User: The target is the phosphocarrier protein HPr from Bacillota: MVEFTTTVGFEEGLHARPAAELVKVCQKALADIKIIKDDLEVNPKSILGILTLGAAHGDKIRILVNGSDENDVAKNLKAFFNK

The starting binder is a nanobody: QVQLVESGGGSVQAGGSLRLSCAASGTISGFDVVGWFRQAPGKEREGVAALFIEDGITYYADSVKGRFTVSLDNAKNTVYLQMNSLKPEDTALYYCAAFRWDPGRYGPKRLSIYWGQGTQVTVSA

The two are predicted to dock like this:
């Protein structure tokens, strides 16, 4: 299992286009993924999960990745949020 | 303030169809996303279908792809969920939801979510 934190750098937060892009990245993964903001945990393979997170620009989130491709998935997610 | 009222739930045998409706009291076009969630007893609420109002693009949970269709009738301020080929595992309380990102006065946009009260769908084997 890989766990890391990152900051939402998108001006619009995890809204519409960033949320749609994030779900595509997560849906390619074999690993199970969890994204946590405060005490709220969502499955980012669901666009509705991502949207309900309510993550705005500057918010910190925790990401947990557990599966056979967890290292590659974590690398891709770190790159996604470093924009 | 917007109120969302679901209807169309009920009991159906496996393989059957139902259409859920979600009527909004206000203008639905002012939202960014509308969609459906469900919660089965003893399980966490999960997103089922989403429709992005600006471009009409839809998204579905893997478990319902090809069987469920979300749509919007702007003139009636109503969101629909057409459910085909229903399975017992689709049994749940179904909620309509509407999402709006409101601009902050001095900060980033923040999410507002408006929920309906839910309508029960029961699928028997």
């Amino acid at each position: 299992m890989v766990e890391f934190t990152t900051t939402v750098g998108f001006e619009e937060g995890l809204h519409a286009r960033p949320a749609a892009e994030l779900v595509k990245v997560c849906q390619k993964a074999l690993a199970d993924i969890k994204i946590i903001k405060d005490d709220l945990e969502v499955n980012p393979k669901s666009i509705l999960g991502i949207l309900t997170l309510g993550a705005a620009h500057g918010d910190k989130i925790r990401i947990l990745v557990n599966g056979s491709d967890e290292n590659d998935v974590a690398k891709n997610l770190k790159a996604f949020f470093n924009k | 303030q917007v109120q969302l009222v679901e209807s169309g739930g009920g009991s159906v045998q496996a393989g059957g169809s139902l259409r859920l409706s979600c009527a909004a009291s206000g203008t639905i076009s002012g939202f960014d996303v509308v969609g459906w969630f469900r919660q089965a007893p003893g399980k966490e609420r999960e997103g089922v279908a989403a429709l992005f109002i600006e471009d009409g693009i839809t998204y579905y949970a893997d478990s319902v792809k090809g069987r469920f269709t979300v749509s919007l009738d702007n003139a009636k301020n109503t969101v629909y969920l057409q459910m085909n080929s229903l399975k017992p595992e689709d049994t749940a309380l179904y909620y309509c939801a509407a999402f709006r990102w409101d601009p902050g006065r001095y900060g980033p946009k923040r999410l507002s979510i408006y929920w309906g009260q839910g309508t029960q769908v029961t699928v028997s084997a």

Where do they meet?

Model: All structures and binding outcomes here come from computation, not measurement. Numbering runs sequentially along each chain, not by an antibody scheme. The site centers on the target's helical residues I47, L48, L51 and T52, covered by binder V33, F37, A50, F52, Y59 and F99. CDR3 also reaches target H15, G54, A56 and D59.

User: Binder Y59 rests on target I47, and K109 grazes target A56. What do Y59→W and K109→V do?

Model: Computed binding goes down. Tryptophan adds target A20 and V23, and valine meets A56, but binder F37, A50 and F52 each lose a contact. The larger ring may unsettle that packing.

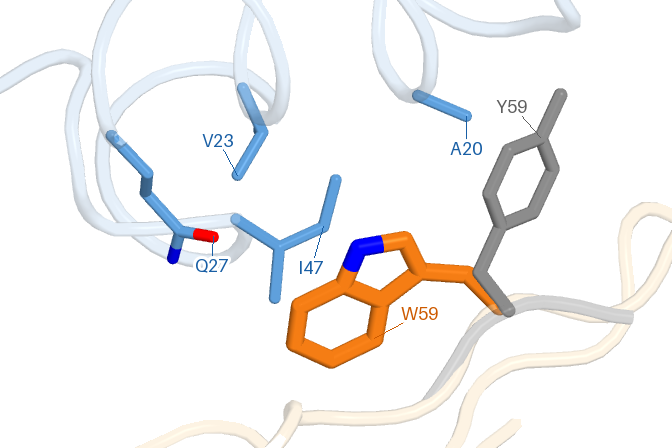
Y59→W by target A20, V23, Q27 and I47, old binder overlaid on the new pose, with the old side chain gray, the new orange and the target blue. Each close-up shows one of several predicted models, with close polar atoms joined by dashes; the text follows the consensus of the predictions, so the two can differ.

User: What about Y59→A with F99→V, where F99 covers target L48, L51 and T52?

Model: The calculation disfavors this mutant and cannot place it reliably. Shrinking both aromatics probably leaves the hydrophobic patch poorly covered.

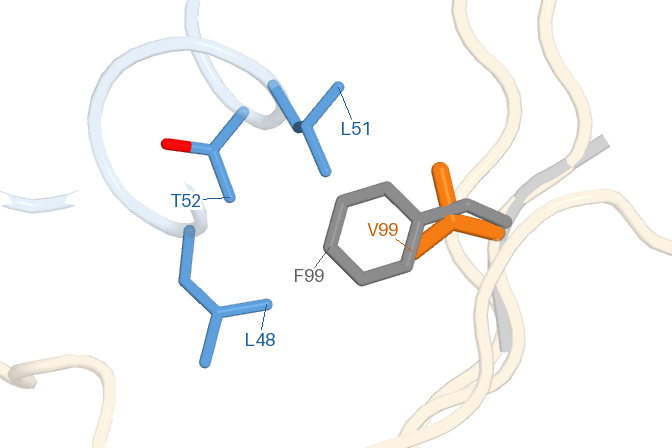
F99→V overlaid on the earlier pose, with target L48, L51 and T52.

User: And D32→E with P108→I? D32 only brushes target H15, while P108 sits against target A56.

Model: Computed binding rises sharply, and this becomes the parent sequence. E32 packs against target H15 and A16, hydrogen bonding to the histidine and the A16 backbone. I108 makes little contact, while binder K109 gains a salt bridge to target E12. Glutamate's extra carbon plausibly supplies the needed reach, though neither swap is tested alone.

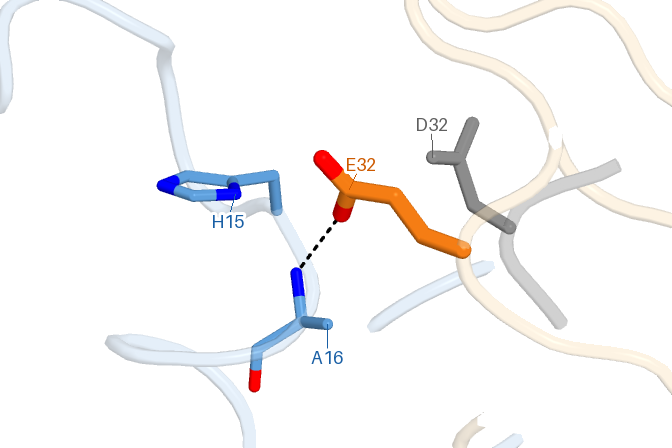
D32→E beside target H15 and A16.

User: Next, Y59→H, F99→M and L111→D? The aromatics cover the helical patch, and L111 lies on target T52 and G54.

Model: This mutant is much less likely to bind, by the model, and has no dependable pose. Lost aromatic packing and a charge replacing leucine could both contribute.

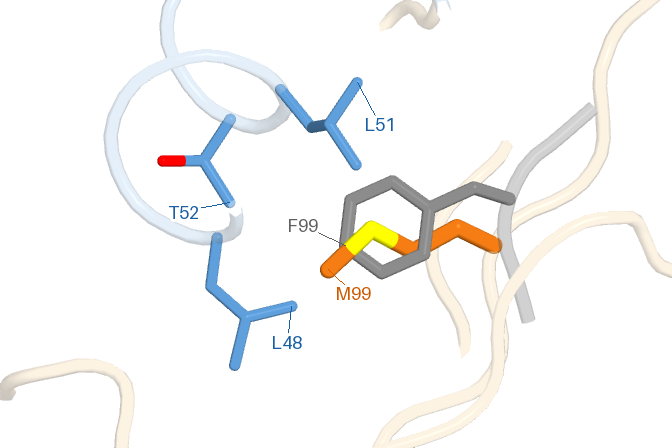
F99→M with target L48, L51 and T52.

User: Binder F52 touches target A16, A20, I47 and L51. How does F52→Y fare with L111→N?

Model: The modelled interaction gets much weaker. Y52 hydrogen bonds to the target backbone at A16, and N111 at L14 and L51, but binder W101 leaves target L51 and the K109 salt bridge goes. The new bonds may not repay the cost of burying polar groups.

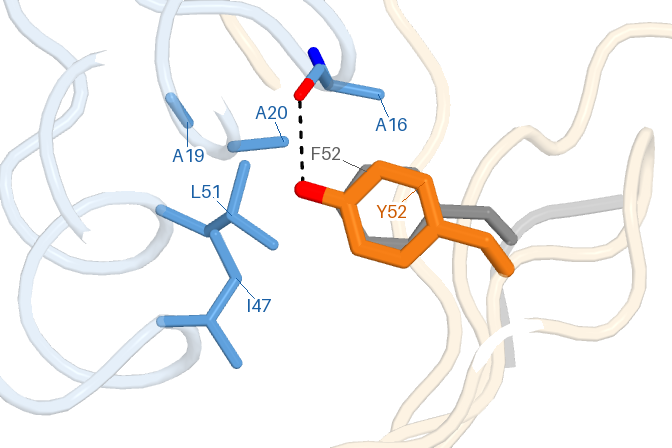
F52→Y among target A16, A19, A20, I47 and L51.

User: What about F52→L with K109→S, replacing the lysine paired with target E12?

Model: The pair is predicted to be harmful. L52 only skims target A20 and I47, and S109 lacks the E12 contact, though binder W101 picks up that residue. Leucine seems too small for the ring's space.

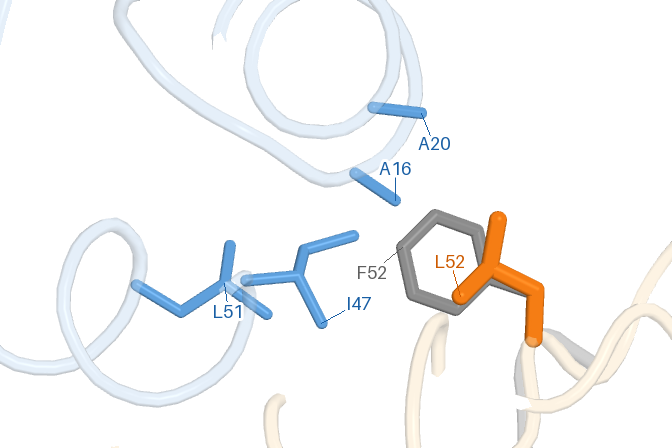
F52→L with target A16, A20, I47 and L51.

User: And I108→T with L111→K? I108 grazes target A56 and H57, and L111 covers target T52 and G54.

Model: Computed binding falls steeply. T108 and K111 hydrogen bond to the target backbone at E11 and T52, respectively, but binder F52 loses target L51 and the K109 salt bridge breaks. Charge may suit leucine's spot poorly.

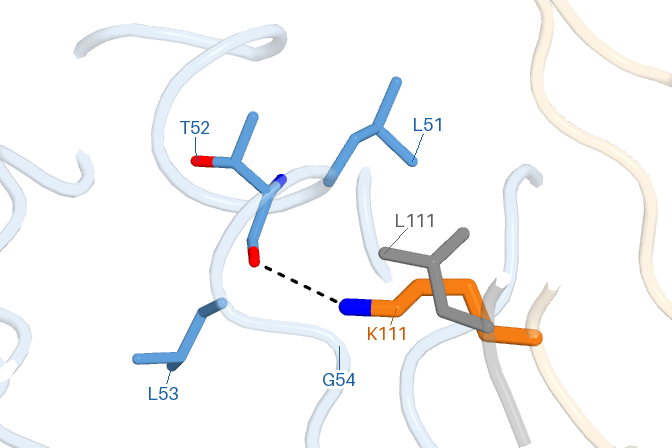
L111→K near target L51, T52, L53 and G54.

User: How about A50→L, K109→R and I113→E? In that order, the old residues touch target L48, pair with E12 and brush T52.

Model: The modelled interaction weakens, and the pose shifts. L50 meets target I47, while R109 and E113 make only glancing contacts. Binder Y59 gains target V23, K24 and Q27, but E32 loses target A16 and V33 loses target L51. Extra bulk at 50 may displace the binder.

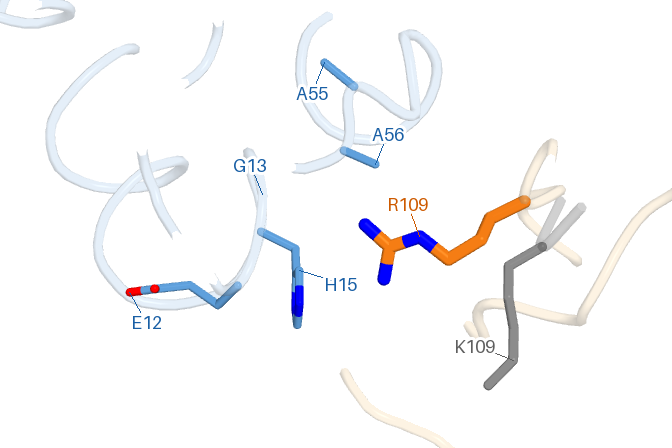
K109→R, old binder overlaid on the new pose, with target E12, G13, H15, A55 and A56.

User: Binder I53 has no stable target contact. What if I53→L accompanies K109→Y, at the salt bridge?

Model: The calculation favors this mutant, making it the parent sequence. L53 stays off the target, and Y109 packs against target E12. A broad ring apparently can replace the charge pair, although an indirect effect of L53 is possible.

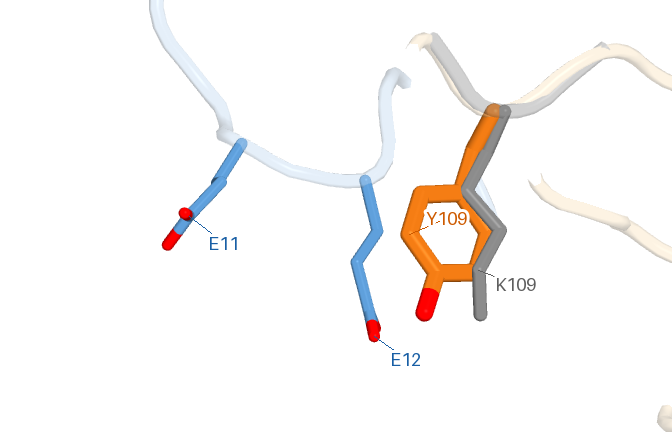
K109→Y beside target E11 and E12.

User: Then E32→I, F99→D and L111→F? E32 bonds to target H15 and A16, and the others cover the helical patch and target G54.

Model: These swaps are predicted to be very harmful, and no trustworthy pose emerges. Isoleucine cannot make glutamate's hydrogen bonds, and aspartate probably sits badly against the target's leucines.

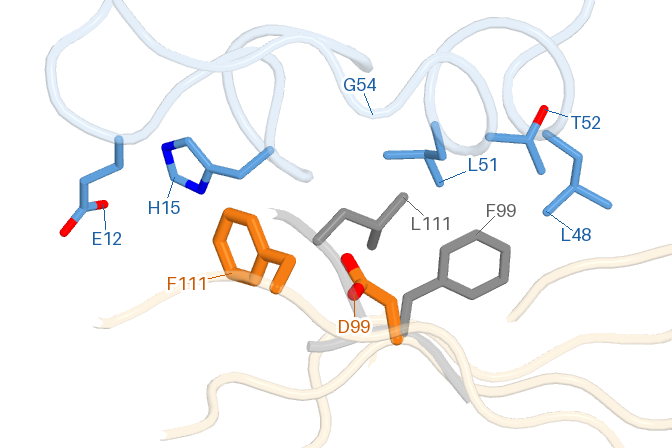
F99→D and L111→F overlaid on the earlier pose, with target E12, H15, L48, L51, T52 and G54.

User: What about L111→P with S112→I? Of the two, only L111 steadily touches the target.

Model: The model makes binding far less likely. P111 keeps target G54 but not T52, and binder R110 pairs with target D59 while nearing the like-charged target K37. Proline may distort the loop.

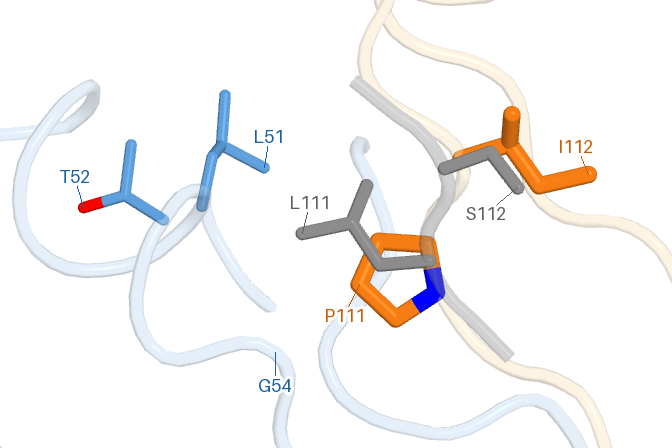
L111→P and S112→I with target L51, T52 and G54.

User: Neither binder R100 nor P103 holds a target contact. What do R100→E and P103→R do?

Model: Computed binding drops a long way. Neither new residue engages the target, but binder W101 moves from target L51 to L14, G54 and A55. CDR3 may change shape; direct contacts do not explain the loss.

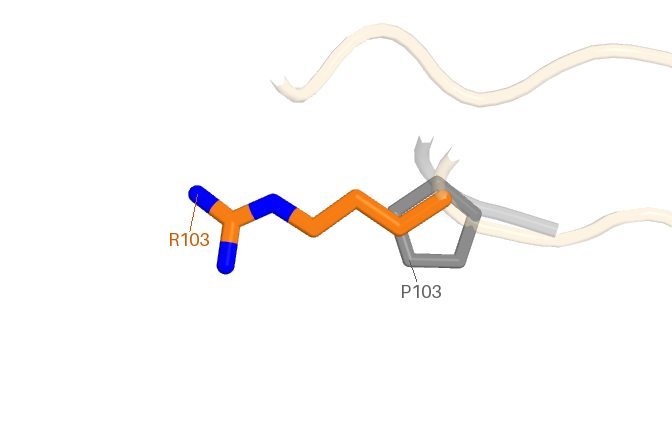
P103→R, with no target residue close enough to draw.

User: And F31→I, Y106→S and S112→I, also at positions without steady contacts?

Model: Together they are predicted to be harmless but no help, and all stay off the target. The parent sequence is kept. Tolerance of S112→I here points to proline as the likelier problem in its earlier pairing.

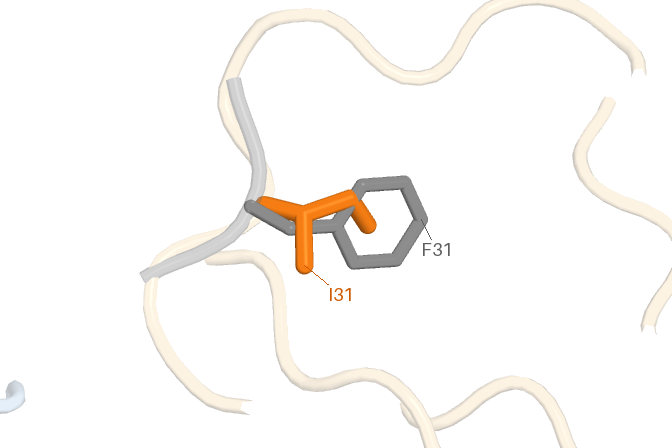
F31→I, with no target residue in drawing range.

User: Binder R110 leans on target A56, and L111 on target T52 and G54. What about R110→L and L111→Y?

Model: The calculation strongly disfavors them. L110 lets go of the target. Y111 keeps target G54 and bonds to the L51 backbone, but binder F52 and W101 both lose L51. Tyrosine may be too bulky here.

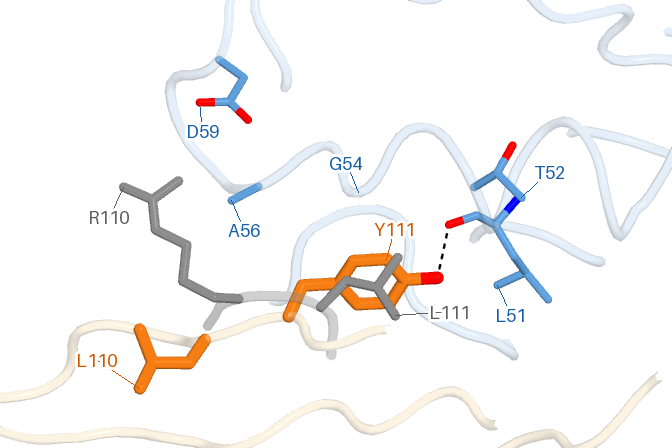
L111→Y and R110→L with target L51, T52, G54, A56 and D59.

User: What of just F31→I and S112→I, both off the interface?

Model: Computed binding is about level, so neither is carried forward. Neither isoleucine finds the target. Binder R110 gains a salt bridge to target D59, while E32 loses packing against target H15.

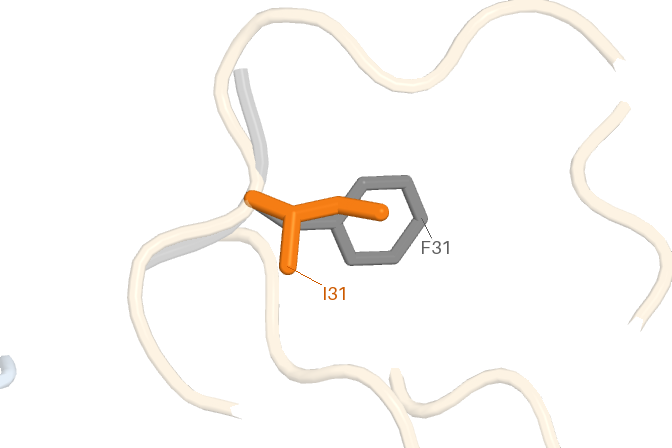
F31→I, with no target residue near enough to show.

User: Binder V33 touches target L51, and Y59 target I47. How do V33→M and Y59→G fare?

Model: The modelled interaction becomes far weaker, with no reliable placement. Methionine may crowd a snug position, while glycine removes the ring covering target I47.

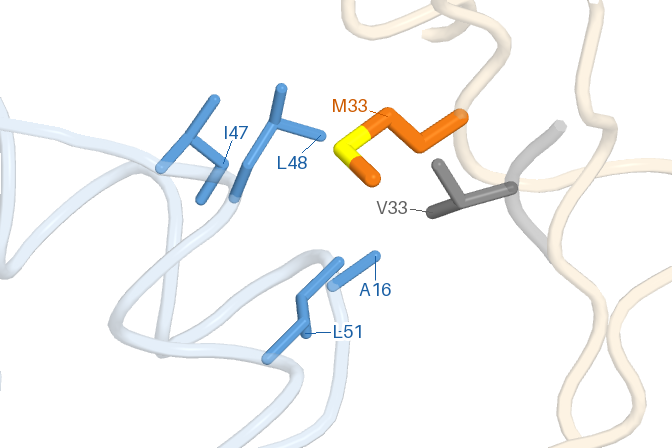
V33→M with target A16, I47, L48 and L51.

User: And I108→F with I113→R? I108 skims target A56 and H57, and I113 target T52.

Model: By the model, this mutant is far less likely to bind, and its pose is uncertain. A charge beside the hydrophobic patch might be costly, but there are no dependable contacts to confirm that.

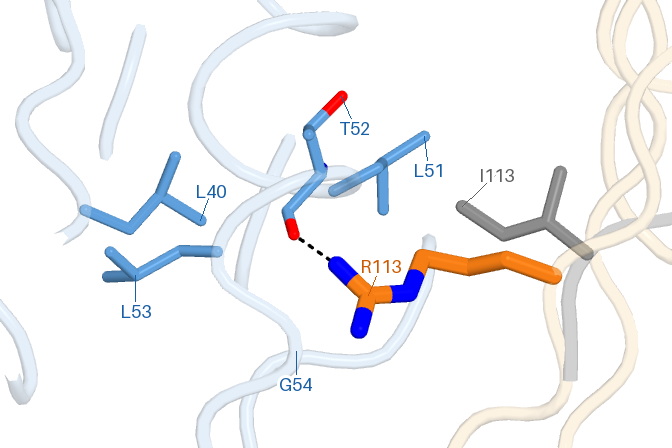
I113→R with target L40, L51, T52, L53 and G54.

User: What about F31→I, P103→R and Y106→S, where none of the old residues steadily contacts the target?

Model: The combination is predicted to be helpful and becomes the parent sequence. The new residues stay off the target, though binder Y59 gains target V23. The contacts explain little, so the effect is presumably indirect. P103→R appearing here suggests that its earlier loss involves R100→E.

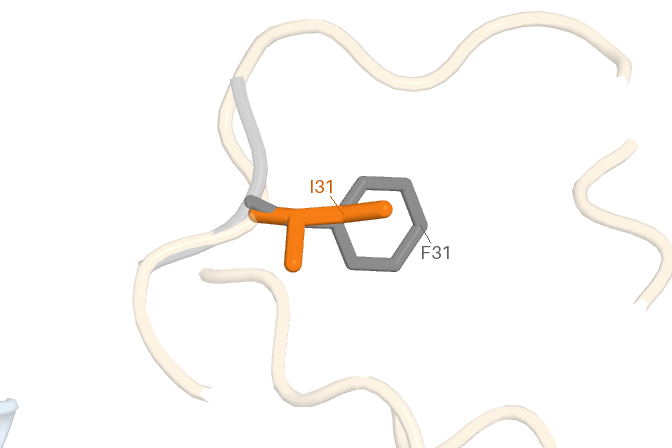
F31→I, with no target residue close enough to appear.

User: Which design comes out best overall?

Model: This latest parent sequence: QVQLVESGGGSVQAGGSLRLSCAASGTISGIEVVGWFRQAPGKEREGVAALFLEDGITYYADSVKGRFTVSLDNAKNTVYLQMNSLKPEDTALYYCAAFRWDRGRSGIYRLSIYWGQGTQVTVSA

It carries F31→I, D32→E, I53→L, P103→R, Y106→S, P108→I and K109→Y. The calculation favors it greatly over the start and is confident of its interface.

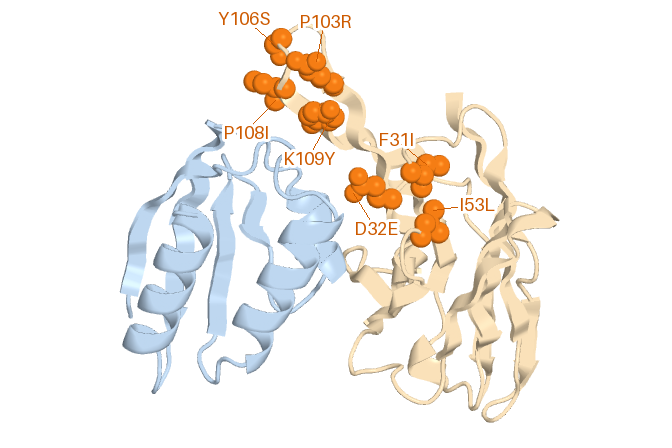
The whole final complex, target pale blue and binder pale orange, with side chains that differ from the start as orange spheres.

User: So what does this target want from a binder?

Model: The predictions favor hydrophobic cover for target I47, L48, L51 and T52: aromatic F37, F52, Y59, F99 and W101, compact V33 and A50, and aliphatic L111 and I113. Around that core, they favor binder E32 reaching target H15 and the A16 backbone, and Y109 against target E12. Binder E54 also pairs with target R17.

They disfavor shrinking the core aromatics, enlarging binder 33 or 50, and putting charge at 99 or 113. Every mutant replacing L111 is strongly disfavored, even with new hydrogen bonds. Because the swaps come in groups, these preferences are inferences, but the predictions favor keeping the close-fitting nonpolar core and adding polar contacts at its edge.